# Fitting a minibinder to 8-oxo-dGTP diphosphatase

How do you grip a surface where greasy side chains lie among acids and exposed backbone? A binder has to cover the nonpolar parts without leaving the polar groups short of partners. That is the problem posed by this site on 8-oxo-dGTP diphosphatase from Eubacteriales.

Here is the target sequence: MKHYYVTAAILINNGEILCMQRGPSKYEYVAYKYEFPGGKVEESESLEGCLQRELKEEMGIVVEIMPEQFFMTVEHSYPDFAITMHTYICPVNTREFIMHEHKDFKWLPKEKISVLDWADADKPIVESLLKSEVV

And here is our starting binder, 82 residues long: MTLIEAAEEIIKEVEKKYGGKKVSLREVYRIAAERSPESLQAMLAFRIWLVDKGIPISQKEITSEEMLEILKEFLEDLKAKQ

In silico complex, binder last:
Amino acid sequence: MKHYYVTAAILINNGEILCMQRGPSKYEYVAYKYEFPGGKVEESESLEGCLQRELKEEMGIVVEIMPEQFFMTVEHSYPDFAITMHTYICPVNTREFIMHEHKDFKWLPKEKISVLDWADADKPIVESLLKSEVV
Amino acid sequence: MTLIEAAEEIIKEVEKKYGGKKVSLREVYRIAAERSPESLQAMLAFRIWLVDKGIPISQKEITSEEMLEILKEFLEDLKAKQ
């Protein structure tokens, strides 16, 4: 079974969290599901560096990500692959970005994000955000 | 311990350790990391608040007096939300 090591950003602006909808996928269990944006960690890349690169490449967002922004790690096994996903709280001062790959997006207060159809690996992050006093 | 109490502790430690000196965000984070998980959560809340307020604190050192003014403003806003 393939195992992916990924990073993801919990982008926050004025008390709302960016939730992004995936497009089509050969894996039906993630197709059109909501997720936090990010990508696969490349060799010799730090987690923070990976996330900075992915946000710039995928969304045109230029931010510095520090280790203290770490939120949580999720281990999840899908039918065809497993992932280890490291997440970071990433406050931003603008809601402007480029949407290259995703089908849709929503900025929502944390109390409303549970209504979305999240990919299974992202659900623990959603649950933790609901409990957090930080967000 | 509440985020408010944690922020109050961080302020006291910055005054104690850096009074009359310069301090960076990394050093304030280190103080929080040495104290408690709640202090780390307060620092994450502080970072979110800084961005929302448009306060451009980099990892450069500033006077502890300037840092404390900013931290106290955060504390006041945190209290107003509760």
């Amino acid at each position: 079974m393939k195992h992916y090591y990924v990073t993801a950003a919990i982008l926050i602006n004025n008390g709302e969290i960016l939730c992004m909808q995936r497009g089509p996928s050969k894996y039906e269990y993630v197709a059109y599901k909501y997720e936090f944006p990010g990508g696969k960690v490349e060799e010799s890349e730090s987690l923070e560096g990976c996330l900075q690169r992915e946000l710039k490449e995928e969304m045109g967002i230029v931010v510095e990500i520090m280790p203290e922004q770490f939120f949580m790690t999720v281990e999840h096994s899908y039918p065809d692959f497993a992932i280890t996903m490291h997440t970071y709280i990433c406050p931003v001062n603008t809601r402007e970005f480029i949407m290259h790959e995703h089908k849709d997006f929503k900025w929502l207060p944390k109390e409303k994000i549970s209504v979305l159809d999240w990919a299974d690996a992202d659900k623990p992050i959603v649950e933790s955000l609901l409990k957090s006093e930080v967000v | 311990m509440t985020l408010i109490e944690a922020a109050e502790e961080i302020i006291k430690e910055v005054e104690k350790k850096y009074g009359g000196k310069k301090v960076s965000l990394r050093e304030v984070y280190r103080i929080a990391a040495e104290r408690s998980p709640e202090s780390l959560q307060a620092m994450l809340a502080f970072r979110i608040w800084l961005v929302d307020k448009g306060i451009p604190i980099s990892q450069k050192e500033i006077t502890s007096e300037e840092m404390l003014e900013i931290l106290k403003e955060f504390l006041e806003d945190l209290k107003a939300k509760q």

All the structures and binding effects we will discuss come from computation, with no experimental measurement behind them.

At the outset, the binder's third helix lays L44, A45, I48 and V51 across a patch that includes target I89, P91 and V134, while binder R47 and D52 hydrogen-bond to target Q69 and the N14 backbone. From the binder's second helix, Y29 touches target E68. Each step alters the parent sequence, meaning the best design so far, and is judged against it.

## Step 1: Q59->K

This change is predicted to be neutral. In a binder loop, Q59 rests against target M66, whereas lysine forms a salt bridge with target E64. Perhaps an exposed ion pair is worth no more than the packing it replaces. The parent sequence stands.

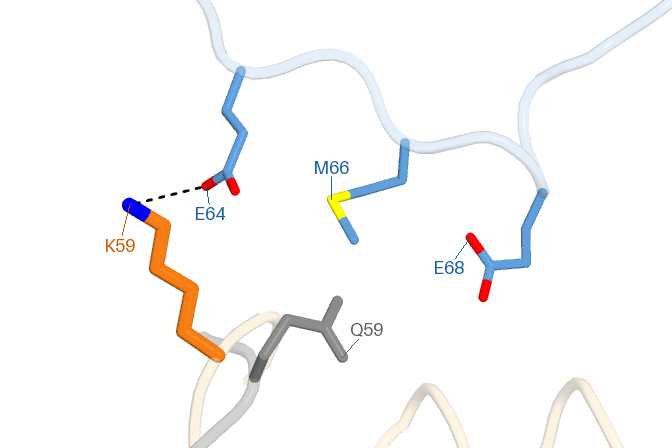
Q59->K near target E64, M66 and E68, with the old side chain gray, the new one orange and target residues blue. Dashes in these pictures mark polar contacts in a single prediction; some don't hold up in repeat predictions, and the text doesn't count them.

## Step 2: L3->M

With methionine here, the modelled interaction is essentially unchanged. L3, in the binder's first helix, touches target E133, and the longer side chain also reaches V134. That extra reach brings no evident benefit, so we keep leucine.

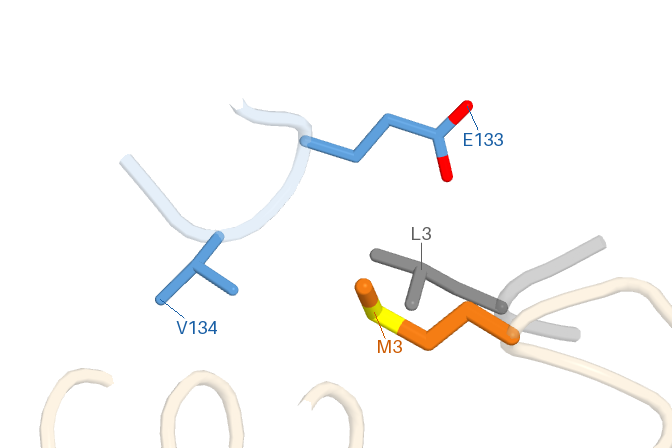
L3->M beside target E133 and V134.

## Step 3: L44->V/D52->H

This pair is predicted to be severely deleterious. In the parent sequence, L44 contacts target Q69, I89 and V134, and D52 bonds to the target N14 backbone. The variant cannot be placed reliably on the target. Shortening the leucine could leave a cavity, and histidine could disrupt the hydrogen bond, but we cannot separate the two.

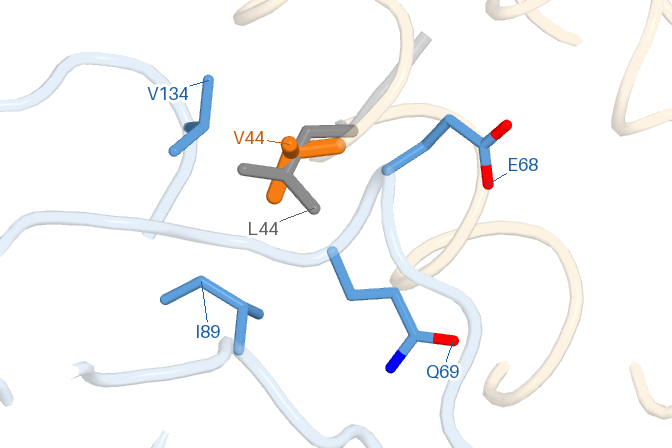
L44->V with target E68, Q69, I89 and V134.

## Step 4: V51->M

Methionine at this position is expected to hurt badly. V51, on the third helix, fits against target P91, V92 and N93, and the variant has no trustworthy binding geometry. Both residues are nonpolar, so I suspect shape: there may be room for compact valine but not for a longer chain.

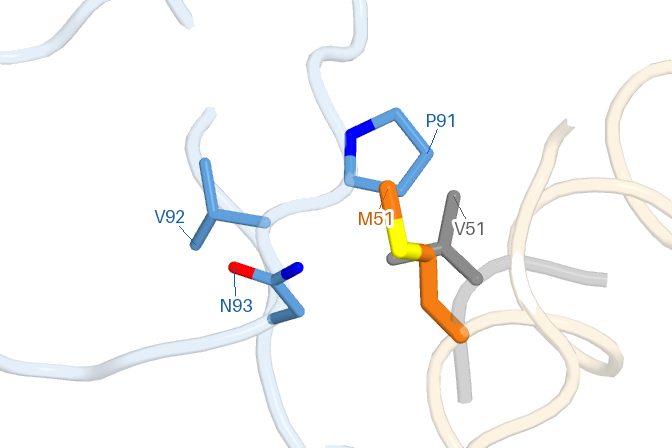
V51->M at target P91, V92 and N93.

## Step 5: R26->H/R47->S

Here the modelled interaction gets weaker. On the second helix, histidine replaces a faint contact with target M66 by a hydrogen bond to E68. Serine at 47, however, loses arginine's packing and hydrogen bond with target Q69 and only grazes P91. That loss may outweigh the gains, which include binder L25 reaching target M66, though either change could be responsible.

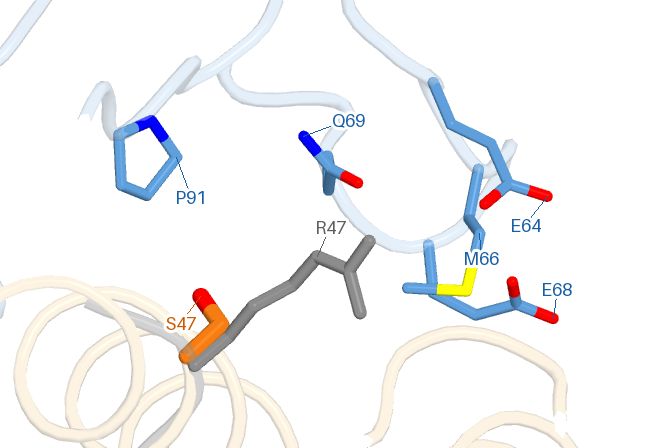
R47->S among target M66, E68, Q69 and P91.

## Step 6: L40->K/I48->V

Together these are predicted to improve binding, and they become part of the parent sequence. L40 has no consistent target contact, and lysine just brushes target F70. At 48, valine keeps target P91, gives up I89 and V134, and picks up I12.

Elsewhere, binder R26 gains a salt bridge with target E68, and binder Q41 meets target S132 and bonds to the E133 backbone. The binder may be settling slightly differently, but neither change can claim the credit alone.

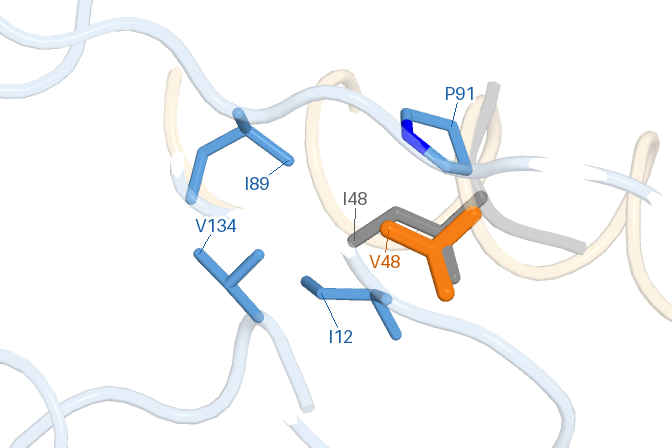
I48->V with target I12, I89, P91 and V134.

## Step 7: R47->F/S58->K

The modelled interaction gets stronger, and we carry both changes forward. Phenylalanine gives up arginine's hydrogen bond to target Q69 but lies against Q69 and M66. In the binder loop, S58 has no lasting contact, whereas lysine lies along target M66 and bonds to Q69 and the E64 backbone.

Binder R26 also closes on target M66, as binder Q59 leaves it. The pair plausibly divides the work, with the ring covering nonpolar surface and the lysine supplying hydrogen bonds.

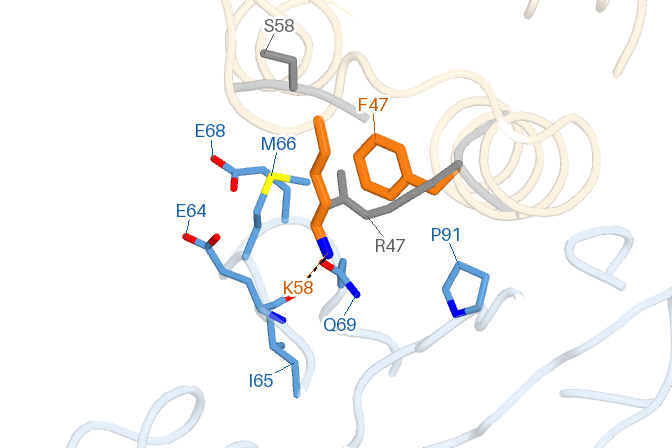
R47->F/S58->K around target E64, M66, Q69 and P91.

## Step 8: L3->V

Shortening this side chain is expected neither to help nor to hurt. Valine touches target E133 just as leucine does, suggesting that the contact is undemanding about size. Leucine stays.

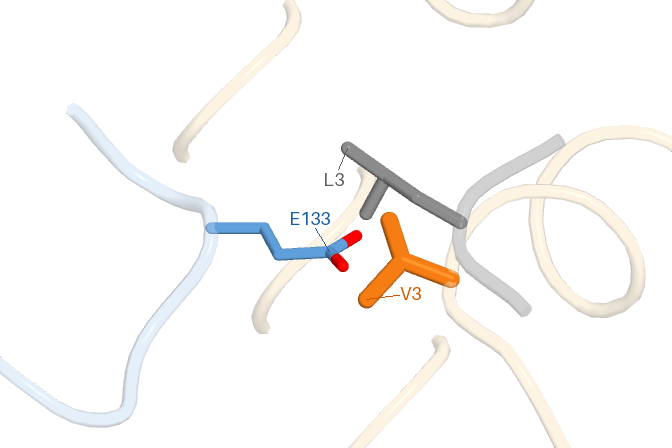
L3->V next to target E133.

## Step 9: V48->I/Q59->G

This combination is predicted to be neutral and is not adopted. Isoleucine regains target I89 and V134 while holding I12 and P91. Glycine removes the hydrogen bond that Q59 now makes to target E64, and binder Q41 loses target S132. Unless opposing effects cancel, position 48 accepts either branched residue.

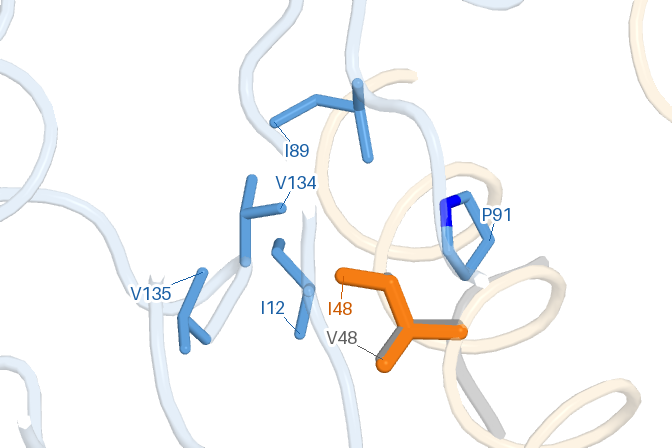
V48->I against target I12, I89, P91 and V134.

## Step 10: L3->H/R26->T

These changes are predicted to impair binding. Histidine still touches target E133. Threonine hydrogen-bonds to target E68, but lacks arginine's salt bridge and its contact with M66. Binder Q41 also lets go of target S132 and the E133 backbone. Position 26 is my suspect, although this step does not isolate it.

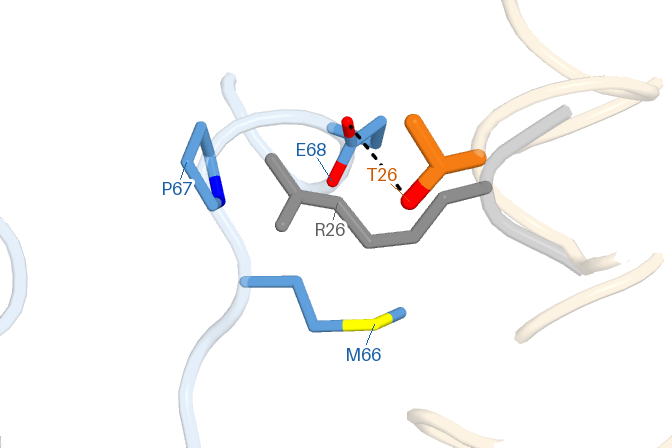
R26->T near target M66, P67 and E68.

## Step 11: L3->R/Y29->E

Now the modelled interaction gets much weaker. Arginine gains a salt bridge and hydrogen bonds with target E133, which looks attractive. But replacing Y29 removes a hydrogen bond to the target E68 backbone and puts a negative charge beside that acidic side chain. Binder R26 loses target M66 too. Repulsion is the likeliest explanation, though the arginine cannot be cleared.

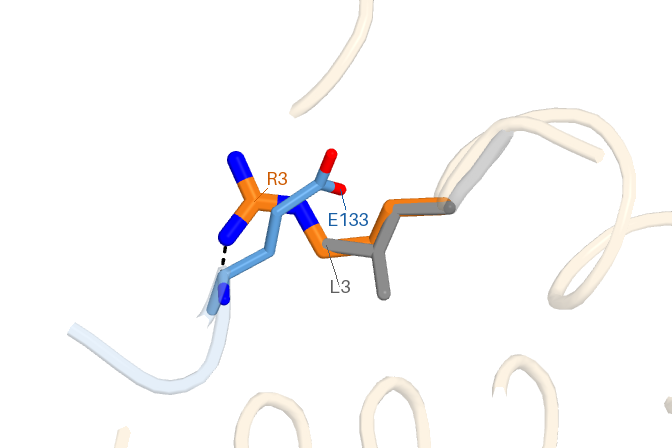
L3->R beside target E133.

## Step 12: Q59->A

Alanine leaves predicted binding about where it was. The loop's hydrogen bond to target E64 disappears with nothing to replace it, so that bond appears dispensable. The parent sequence keeps glutamine.

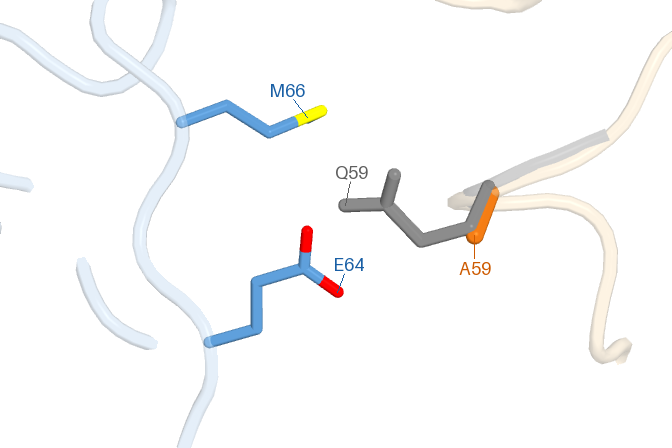
Q59->A near target E64 and M66.

## Step 13: R26->L

This single change is expected to hurt. Leucine still touches target E68, but the salt bridge and the contact with M66 are gone. We can infer that arginine offers a useful combination, a long stem for the methionine and a positive tip for the glutamate. That also fits the results of the pairs containing histidine or threonine here.

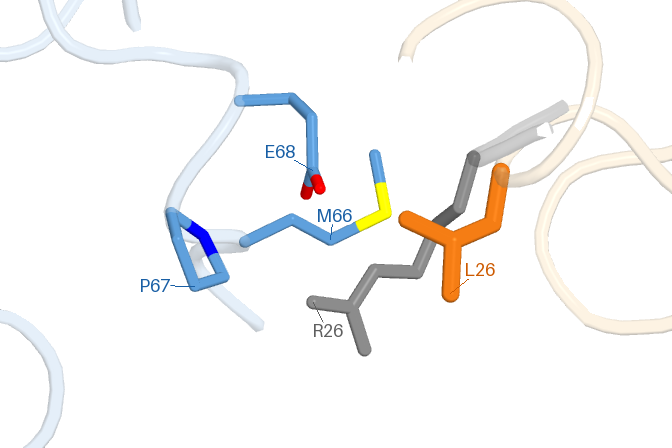
R26->L with target M66, P67 and E68.

## Step 14: Y29->M

Methionine is predicted to be beneficial, and it joins the parent sequence. It stays against target E68 without tyrosine's hydrogen bond to the backbone. Meanwhile binder K40 gains a bond to the target F70 backbone, and binder K58 loses its bond to Q69.

The contacts do not fully explain the gain, though a flexible, uncharged chain may fit more easily. Notice that the tyrosine's bond is expendable, which favors charge as the explanation for step 11.

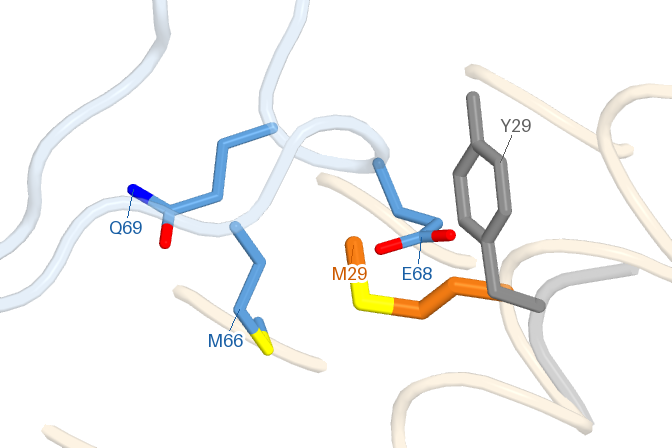
Y29->M beside target M66, E68 and Q69.

## Step 15: L25->Y/F47->L

This pair is predicted to be deleterious. L25, on the second helix, grazes target M66, and tyrosine makes no persistent contact. Leucine at 47 keeps target Q69 and P91 but misses M66, while binder K58 loses both M66 and the E64 backbone. Binder M29 and M43 make new contacts, apparently too little to compensate.

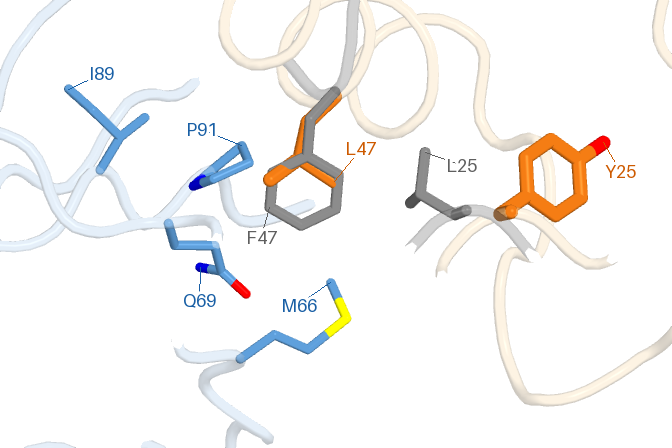
L25->Y/F47->L with target M66, Q69, I89 and P91.

## Step 16: A45->L/Q59->G

The modelled interaction holds about steady, so the parent sequence is unchanged. Leucine touches target V134, as alanine does, and glycine again forfeits the bond to target E64. Despite added contacts nearby, including binder R26 with target P67, extra bulk at 45 offers no apparent advantage.

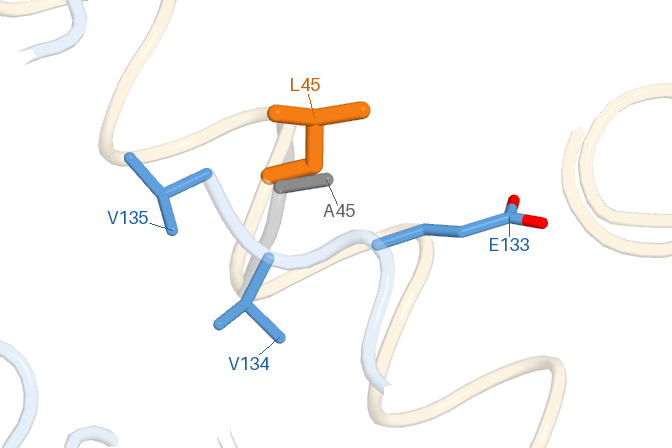
A45->L next to target E133, V134 and V135.

## Step 17: L25->E/F47->L

These changes are expected to hurt. Glutamate rests on target M66. This time leucine at 47 keeps M66 but loses Q69 and P91, and binder K58 again comes away from M66. Both leucine variants suggest that it takes phenylalanine's broad ring to span these residues, although each also alters position 25.

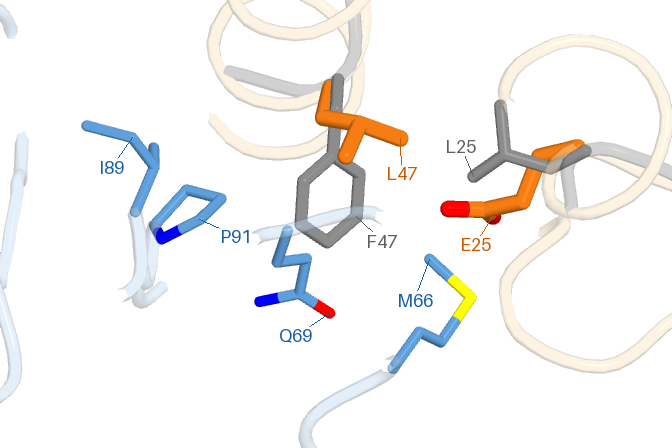
L25->E/F47->L around target M66, Q69, I89 and P91.

## Step 18: Q41->R/L44->K

This pair is predicted to impair binding sharply. Arginine keeps target V134 but loses glutamine's contact with S132 and bond to the E133 backbone. Lysine at 44 gives up target Q69 and I89 and bonds to the F70 backbone, which binder K40 releases. Putting a charge where leucine covers nonpolar surface is probably costly, though both changes may contribute.

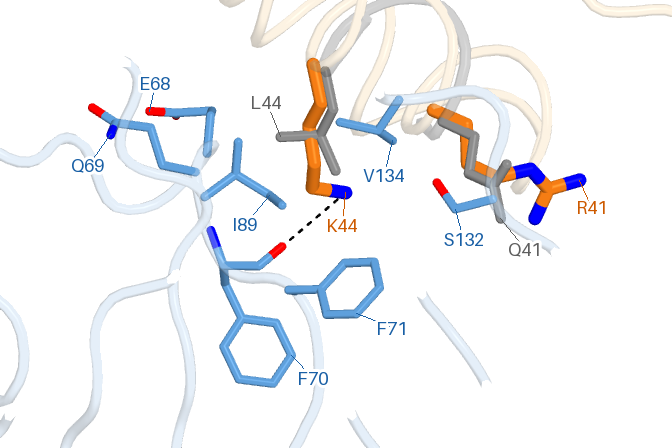
Q41->R/L44->K among target Q69, F70, I89, S132 and V134.

## What this target asks of a binder

The best design comes from step 14 and carries Y29->M/L40->K/R47->F/I48->V/S58->K. It is predicted to bind far better than the starting sequence, with a confidently modelled interface.

Its sequence is: MTLIEAAEEIIKEVEKKYGGKKVSLREVMRIAAERSPESKQAMLAFFVWLVDKGIPIKQKEITSEEMLEILKEFLEDLKAKQ

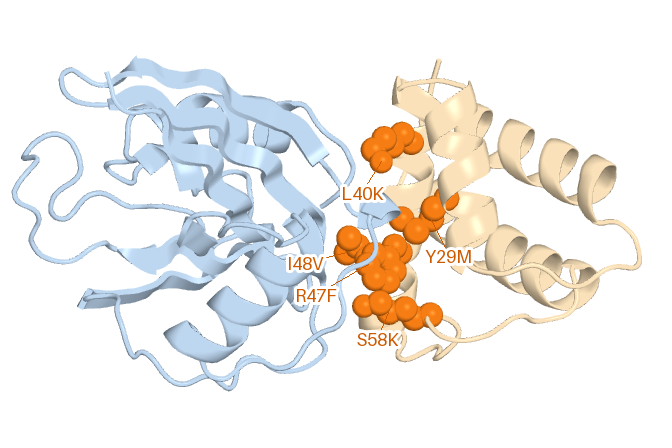
The final complex, with the target pale blue, the binder pale orange and side chains that differ from the start as orange spheres.

The predictions favor a well-fitted nonpolar face on the binder's third helix: leucine at 44 against target I89 and V134, phenylalanine at 47 across M66, Q69 and P91, valine or isoleucine at 48, and compact valine at 51.

Around that face, they favor positive charge near target E68, supplied by binder R26 and R30, with uncharged methionine at 29. Binder K40, Q41, D52 and K58 hydrogen-bond to exposed target backbone, although none is changed on its own. Positions 3, 45 and 59 appear tolerant, and additional contacts there bring no predicted gain.

The predictions argue against lengthening position 51 or removing the arginine at 26. With less certainty, because those changes come in pairs, they also argue against shrinking or charging 44, putting a smaller residue at 47, and placing an acid beside target E68.